An arginine near the N-terminus of the target, a bacterial cupin type-2 domain-containing protein, marked one end of the binding site. It shared a positively charged loop with two lysines and a threonine, while other loops offered proline, methionine and tyrosine side chains.

Target sequence: MKKTRSNTFILEKEIAWEPAGEGIVRQIMGYDGQVMLVKVKFEQGAIGTPHTHYHTQTTYVASGKFEFTVNGEKQIVETGDGVYIEPDAEHGCVCLEAGILIDCFSPMRADFLKH

The starting design was a 76-residue minibinder that met this surface with its second and third helices.

Starting sequence: MSVREEAFELFERYFERGAKSDSLSALMEVYFEWSRAMEEIVDAEGDEELEQLYFDLAEYFQEKGYEIVKERIARR

The predicted pose of the binder on its target:
Amino acid sequence: MKKTRSNTFILEKEIAWEPAGEGIVRQIMGYDGQVMLVKVKFEQGAIGTPHTHYHTQTTYVASGKFEFTVNGEKQIVETGDGVYIEPDAEHGCVCLEAGILIDCFSPMRADFLKH
Amino acid sequence: MSVREEAFELFERYFERGAKSDSLSALMEVYFEWSRAMEEIVDAEGDEELEQLYFDLAEYFQEKGYEIVKERIARR
């Protein structure tokens, strides 16, 4: 792993998947102090537990189908859709069809880099 | 004189300024300035211990900075 920032090229086959909840695994796909990109893979029925964080987040649905709840507002999103989550907005999701979310955070999730 | 002492001094200066921010955007600008300066120092040294310190300080800056600035905003 790079010390403070990722290599220029991040090849998924060189990165282990790490647990991110029941039926959920993730790979960090690039970062420095300002930004982090994370690939999150969901099994059908897996739940991204509702939570908050101070990081601004955008999420792209690379594949699958999800019901997102953001500050109480629900929306079904699927392949090709996006979600904007402002700082401290409570958000969670339910995976309706197995798939992959690409999460972008600013600033970086330093908590994902600690031992 | 030491790199670790420089790192703490740098953190203290930036964090003190960031904590006085009147918006989350202003806080983040200060955090980004600090983060870039620290990245240069840590990358140049190649020290795993300093790398871990940077990640710990970054998390602290983010978490505590947000907490303080959120309180300042909420008082309005």

Every structure and outcome here was computed, and no affinity was measured. A script chose the substitutions, and each design was compared with the template, meaning the best design so far.

The first design, E59Q+E63D+Y66F, altered helix 3. The binder's Glu59 had formed a salt bridge with target Lys114, while its Glu63 and Tyr66 lay against target Tyr54. Predicted binding was weaker, and no reliable pose emerged. Losing the charge pair may have mattered, but the three effects could not be separated.

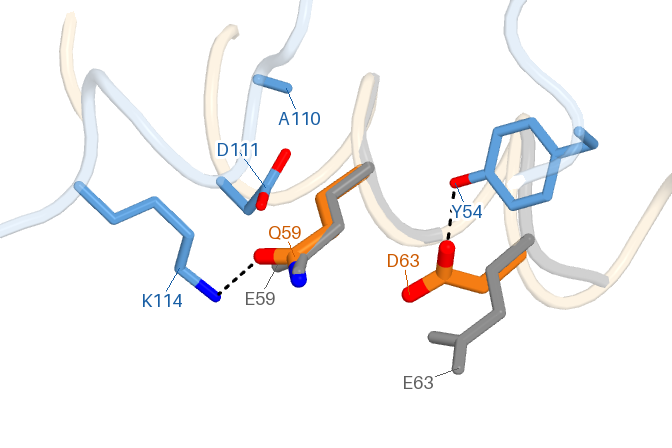
E59Q and E63D near target Tyr54, Asp111 and Lys114, with old side chains in gray, new ones in orange and target residues in blue. In every panel, a dashed line is a polar contact in that particular model; the text goes by what most predictions agree on, which may be fewer bonds.

K70R replaced a helix 3 lysine that paired with target Asp88. The calculation strongly disfavored it and could not place the binder with confidence. Arginine keeps the charge in a broader, flatter group, but there were no dependable contacts to explain so large a loss.

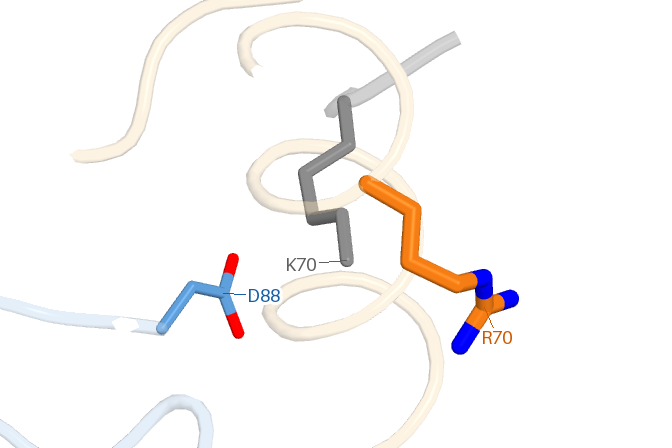
K70R beside target Asp88, with the variant laid onto the template's pose.

On helix 2, F32Q exchanged a ring that rested on target Gln34 and Pro107 for an amide. Predicted affinity was lower. The glutamine still reached Gln34 but missed Pro107, suggesting that nonpolar cover over the proline was useful.

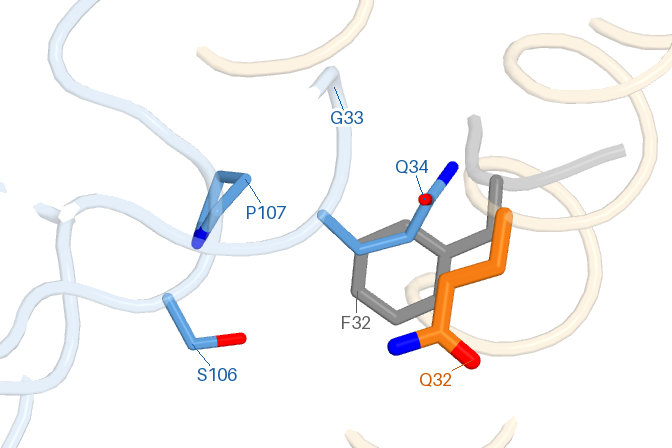
F32Q with target Gly33, Gln34, Ser106 and Pro107.

Q62S+E63T+Y66S shortened three helix 3 side chains around target Tyr54. The binder's Gln62 had hydrogen-bonded to that tyrosine, to target His55 and to the backbone of target Met108. The set was predicted to be deleterious. Ser62 merely touched the tyrosine, Thr63 had no steady partner, and Ser66 hydrogen-bonded to target Asp88, which lost its salt bridge to binder Lys70. Serine was probably too short to maintain the glutamine's network.

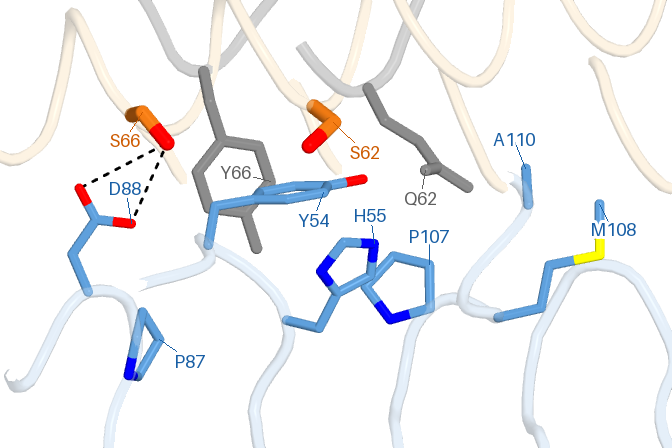
Q62S and Y66S among target Tyr54, His55, Pro87, Asp88 and Met108.

F32T+D43Y+Q62L changed the binder's Phe32 and Gln62 along with Asp43, a helix 2 residue that hydrogen-bonded to target Thr4 and paired with target Arg5. Predicted binding was much weaker, with no trustworthy pose. Removing polar anchors from both helices was a plausible cause.

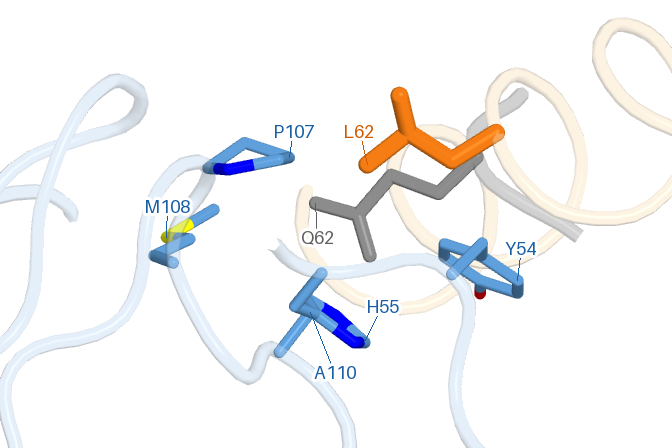
Q62L near target Tyr54, His55, Pro107 and Met108.

E39L+D43F+E51F made three acidic binder residues hydrophobic. Glu39 and Asp43 had formed salt bridges with target Arg5, and Glu51 had grazed target Lys2 and Lys3. Predicted affinity fell sharply, and the binder's placement became uncertain. The basic loop may have been poorly served by so much added bulk and lost negative charge.

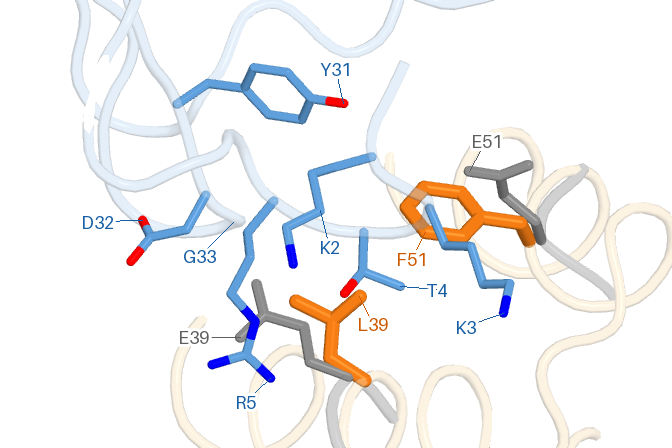
E39L and E51F overlaid on the template's pose, near target Lys2, Lys3, Thr4 and Arg5.

Y31S trimmed a helix 2 tyrosine that hydrogen-bonded to the backbone of target Gly33 and leaned on target Pro107. The substitution was predicted to be neutral and was not kept. Serine made no steady contact, so the tyrosine apparently contributed less than its position suggested, or a new bond from binder Gln52 to the backbone of target His115 compensated.

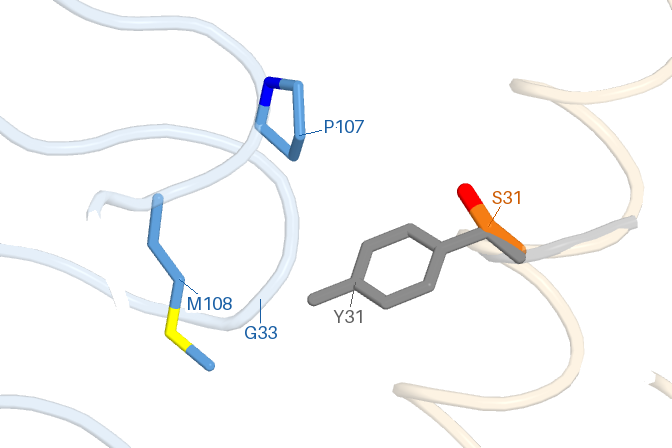
Y31S beside target Gly33, Pro107 and Met108.

E12R reversed a charge on helix 1, where the glutamate had no lasting contact with the target. Predicted binding was about the same, and the template stood. The arginine found no partner either, as expected away from the interface.

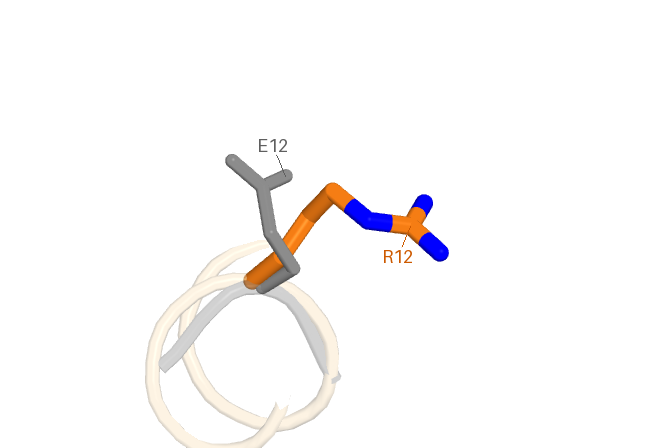
E12R, with no target residue close enough to draw.

D43L by itself replaced the aspartate that held target Thr4 and Arg5. It was disfavored by the calculation. Leucine lay against Arg5 but could supply neither the hydrogen bond nor the salt bridge, which suggested a need for a polar group here.

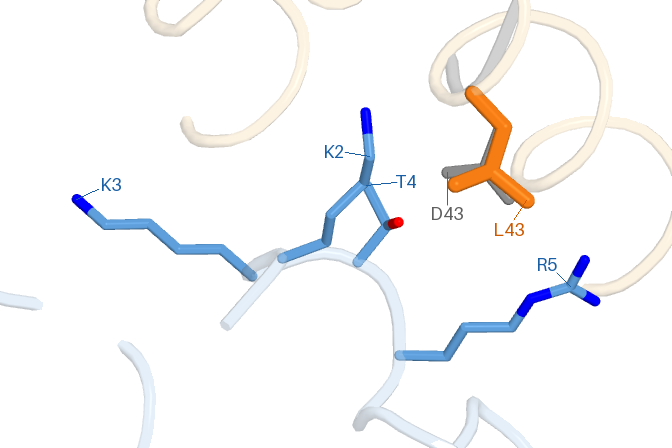
D43L facing target Lys2, Lys3, Thr4 and Arg5.

E45A removed a helix 2 glutamate that had no steady target partner. Predicted binding was stronger, and this design became the template. Alanine also stayed clear of the target. Binder Gln52 gained a hydrogen bond to the backbone of target His115, but that had also happened with the neutral Y31S, so the contacts left the gain unexplained.

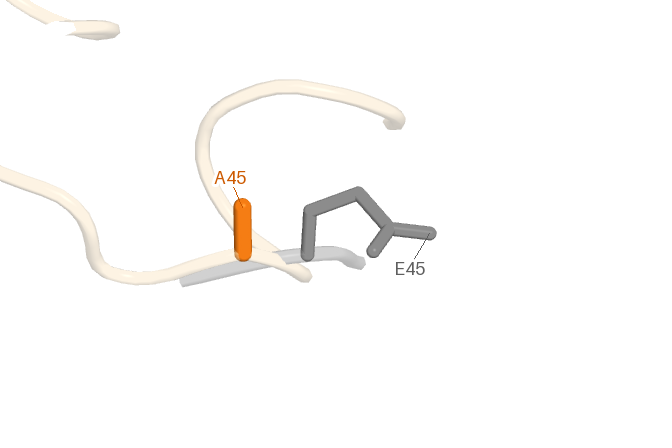
E45A, with no target residue within drawing distance.

In E40D+E51V+E63K, the binder's Glu40 had only brushed target Arg5, its Glu51 now rested on target Lys3, and its Glu63 on target Tyr54. The calculation favored the combination, and all three substitutions were carried forward. The shorter Asp40 formed a salt bridge with Arg5, while Val51 and Lys63 kept their predecessors' partners. The new charge pair may have helped, as may valine's fit against the hydrocarbon stem of Lys3.

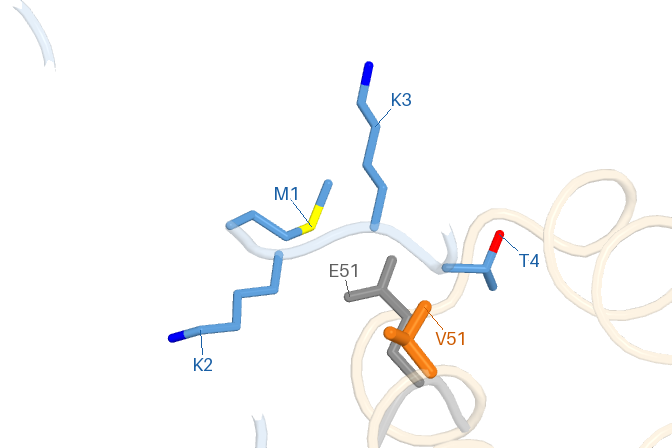
E51V beside target Met1, Lys2, Lys3 and Thr4.

A58L enlarged a helix 3 alanine at the edge of contact with target Met108 and Ala110. Predicted affinity dropped. Leucine reached Met108, but the binder's own Tyr54 lost its hold on that methionine, and some packing against target Lys2 and Arg5 disappeared. The extra bulk probably disturbed its neighbors' fit.

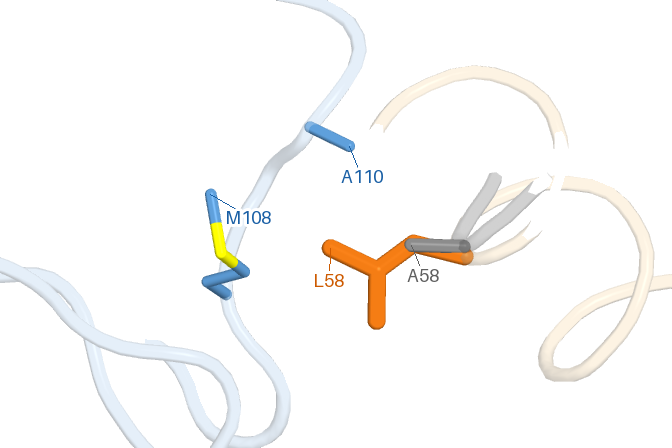
A58L with target Met108 and Ala110.

M28F+E39A+D56E spanned both contact helices. The binder's Met28 had touched target Pro107, its Glu39 had engaged target Thr4, Arg5 and the Gly33 backbone, and its Asp56 had paired with target Lys114. The set was predicted to be beneficial and became the template. Phe28 covered Pro107, Ala39 sat against Thr4, and Glu56 lay along Lys114, although the old salt bridges at positions 39 and 56 were gone. Binder Arg36 also lost a repulsive approach to target Arg5, along with a salt bridge to target Asp32. Better packing or reduced repulsion could have outweighed the losses, but no substitution was tested alone.

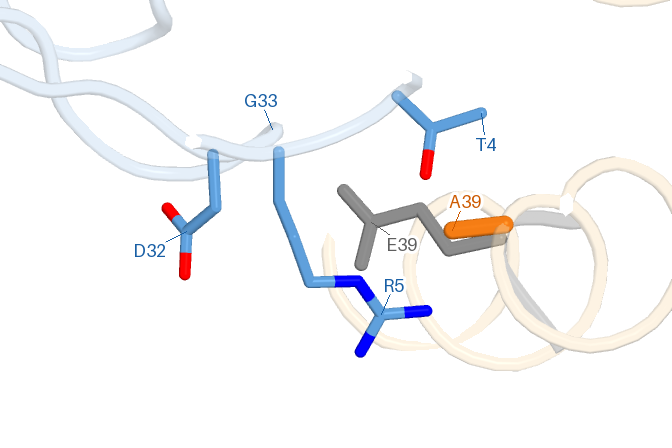
E39A near target Thr4, Arg5, Asp32 and Gly33.

Y31S+E48F+Q62L replaced the binder's Tyr31 beside target Gly33 and Pro107, its Glu48 against target Met1, and its Gln62, still bonded to target Tyr54 and Met108. Predicted binding was far weaker. The pose shifted, and none of the new side chains held a steady contact. Since Y31S had been neutral on an earlier template, the lost glutamine bonds were a reasonable suspect, though E48F could not be excluded.

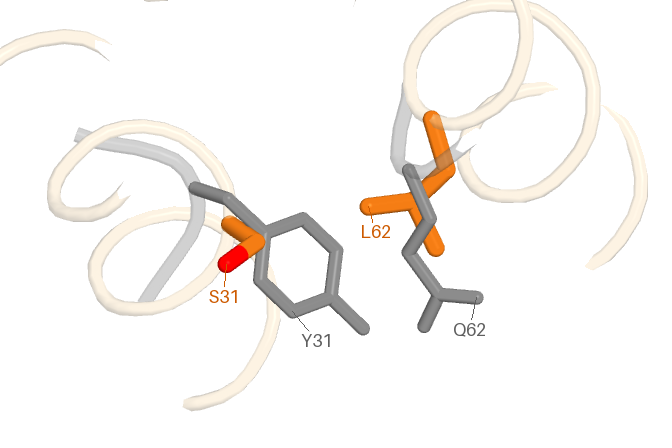
Q62L and Y31S, with the old binder laid onto the new pose and no target residue near enough to draw.

D43S put a small hydroxyl side chain in place of the aspartate bound to target Thr4 and Arg5. Predicted affinity was essentially unchanged, and the template kept its aspartate. Serine gave up the salt bridge but preserved a hydrogen bond to Thr4, which leucine had been unable to do. That bond may have been the main requirement, at least with binder Asp40 now attending to Arg5.

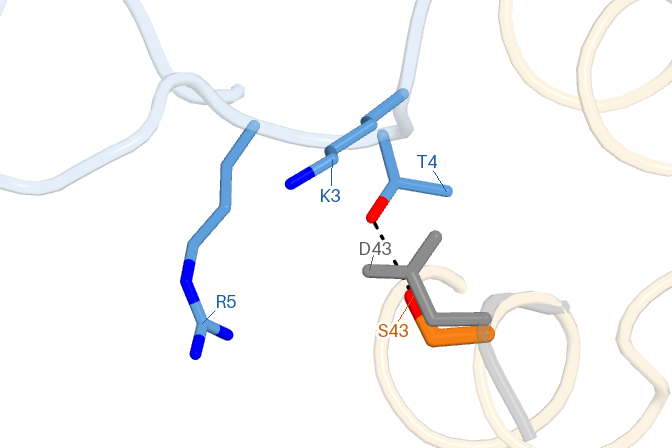
D43S facing target Lys3, Thr4 and Arg5.

V51E restored the original glutamate where valine rested on target Lys3. The reversal was predicted to be deleterious. Glutamate only skimmed target Lys2 and Lys3, and binder Glu48 lost touch with target Met1. This isolated a contribution from valine and suggested that, even beside lysines, packing could be worth more than an opposite charge.

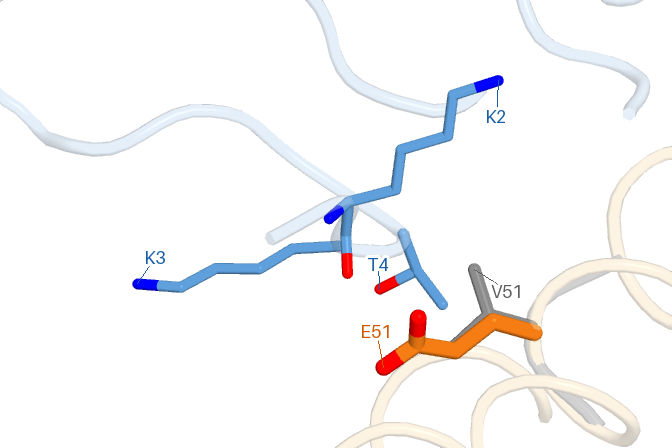
V51E beside target Lys2, Lys3 and Thr4.

Y31L+A39V+F55E changed the binder's Tyr31 near target Gly33 and Pro107, its Ala39 on target Thr4, and its Phe55, which nestled among the target's Lys2, Thr4, Tyr31 and Leu113. The calculation heavily disfavored this design and gave no dependable pose. Putting a charge into the phenylalanine's snug position was a likely cause, though the other substitutions may have contributed.

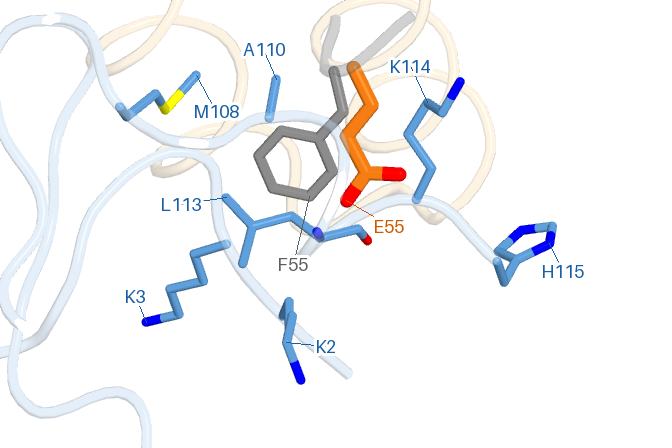
F55E superimposed on the template's pose, near target Lys2, Met108, Leu113 and Lys114.

The best design overall was therefore M28F+E39A+D56E on its template, amounting to M28F+E39A+E40D+E45A+E51V+D56E+E63K. Its interface was modelled with confidence, and its predicted binding was far stronger than the starting design's.

Final sequence: MSVREEAFELFERYFERGAKSDSLSALFEVYFEWSRAMADIVDAAGDEELVQLYFELAEYFQKKGYEIVKERIARR

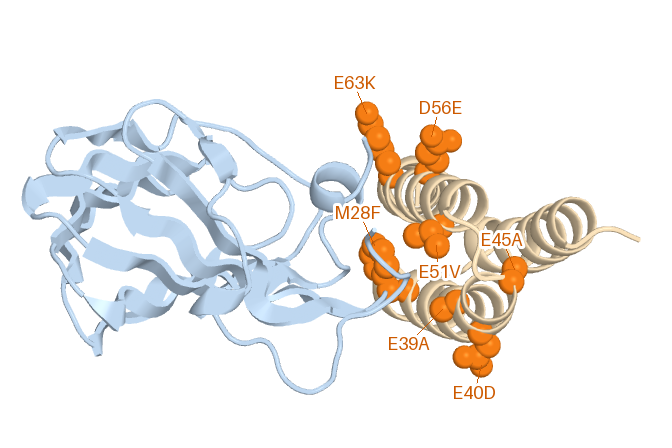
The final complex, with the target in pale blue, the binder in pale orange and side chains that differ from the start as orange spheres.

Along the target's N-terminal loop, the predictions favored a mixture of polar bonds and compact packing. The binder offered acid to Arg5 from positions 40 and 43, a hydrogen bond to Thr4 from aspartate or serine at 43, and valine to Lys3 from 51. Elsewhere, the favored design placed aromatic rings at 28 and 32 against target Pro107 and Gln34, and at 55 between target Thr4 and Leu113. It retained glutamine at 62 for target Tyr54 and the Met108 backbone, tyrosine at 66 over target Pro87, glutamate at 59 for target Lys114, and lysine at 70 for target Asp88. Several of these positions, including 28, 55, 59, 62 and 66, were varied only in combination, so their individual roles remained inferences.

The calculation disfavored glutamine at 32, leucine at 43 or 58, glutamate at 51 and even the conservative arginine at 70, as well as every combination that removed the binder's Gln62 or Phe55.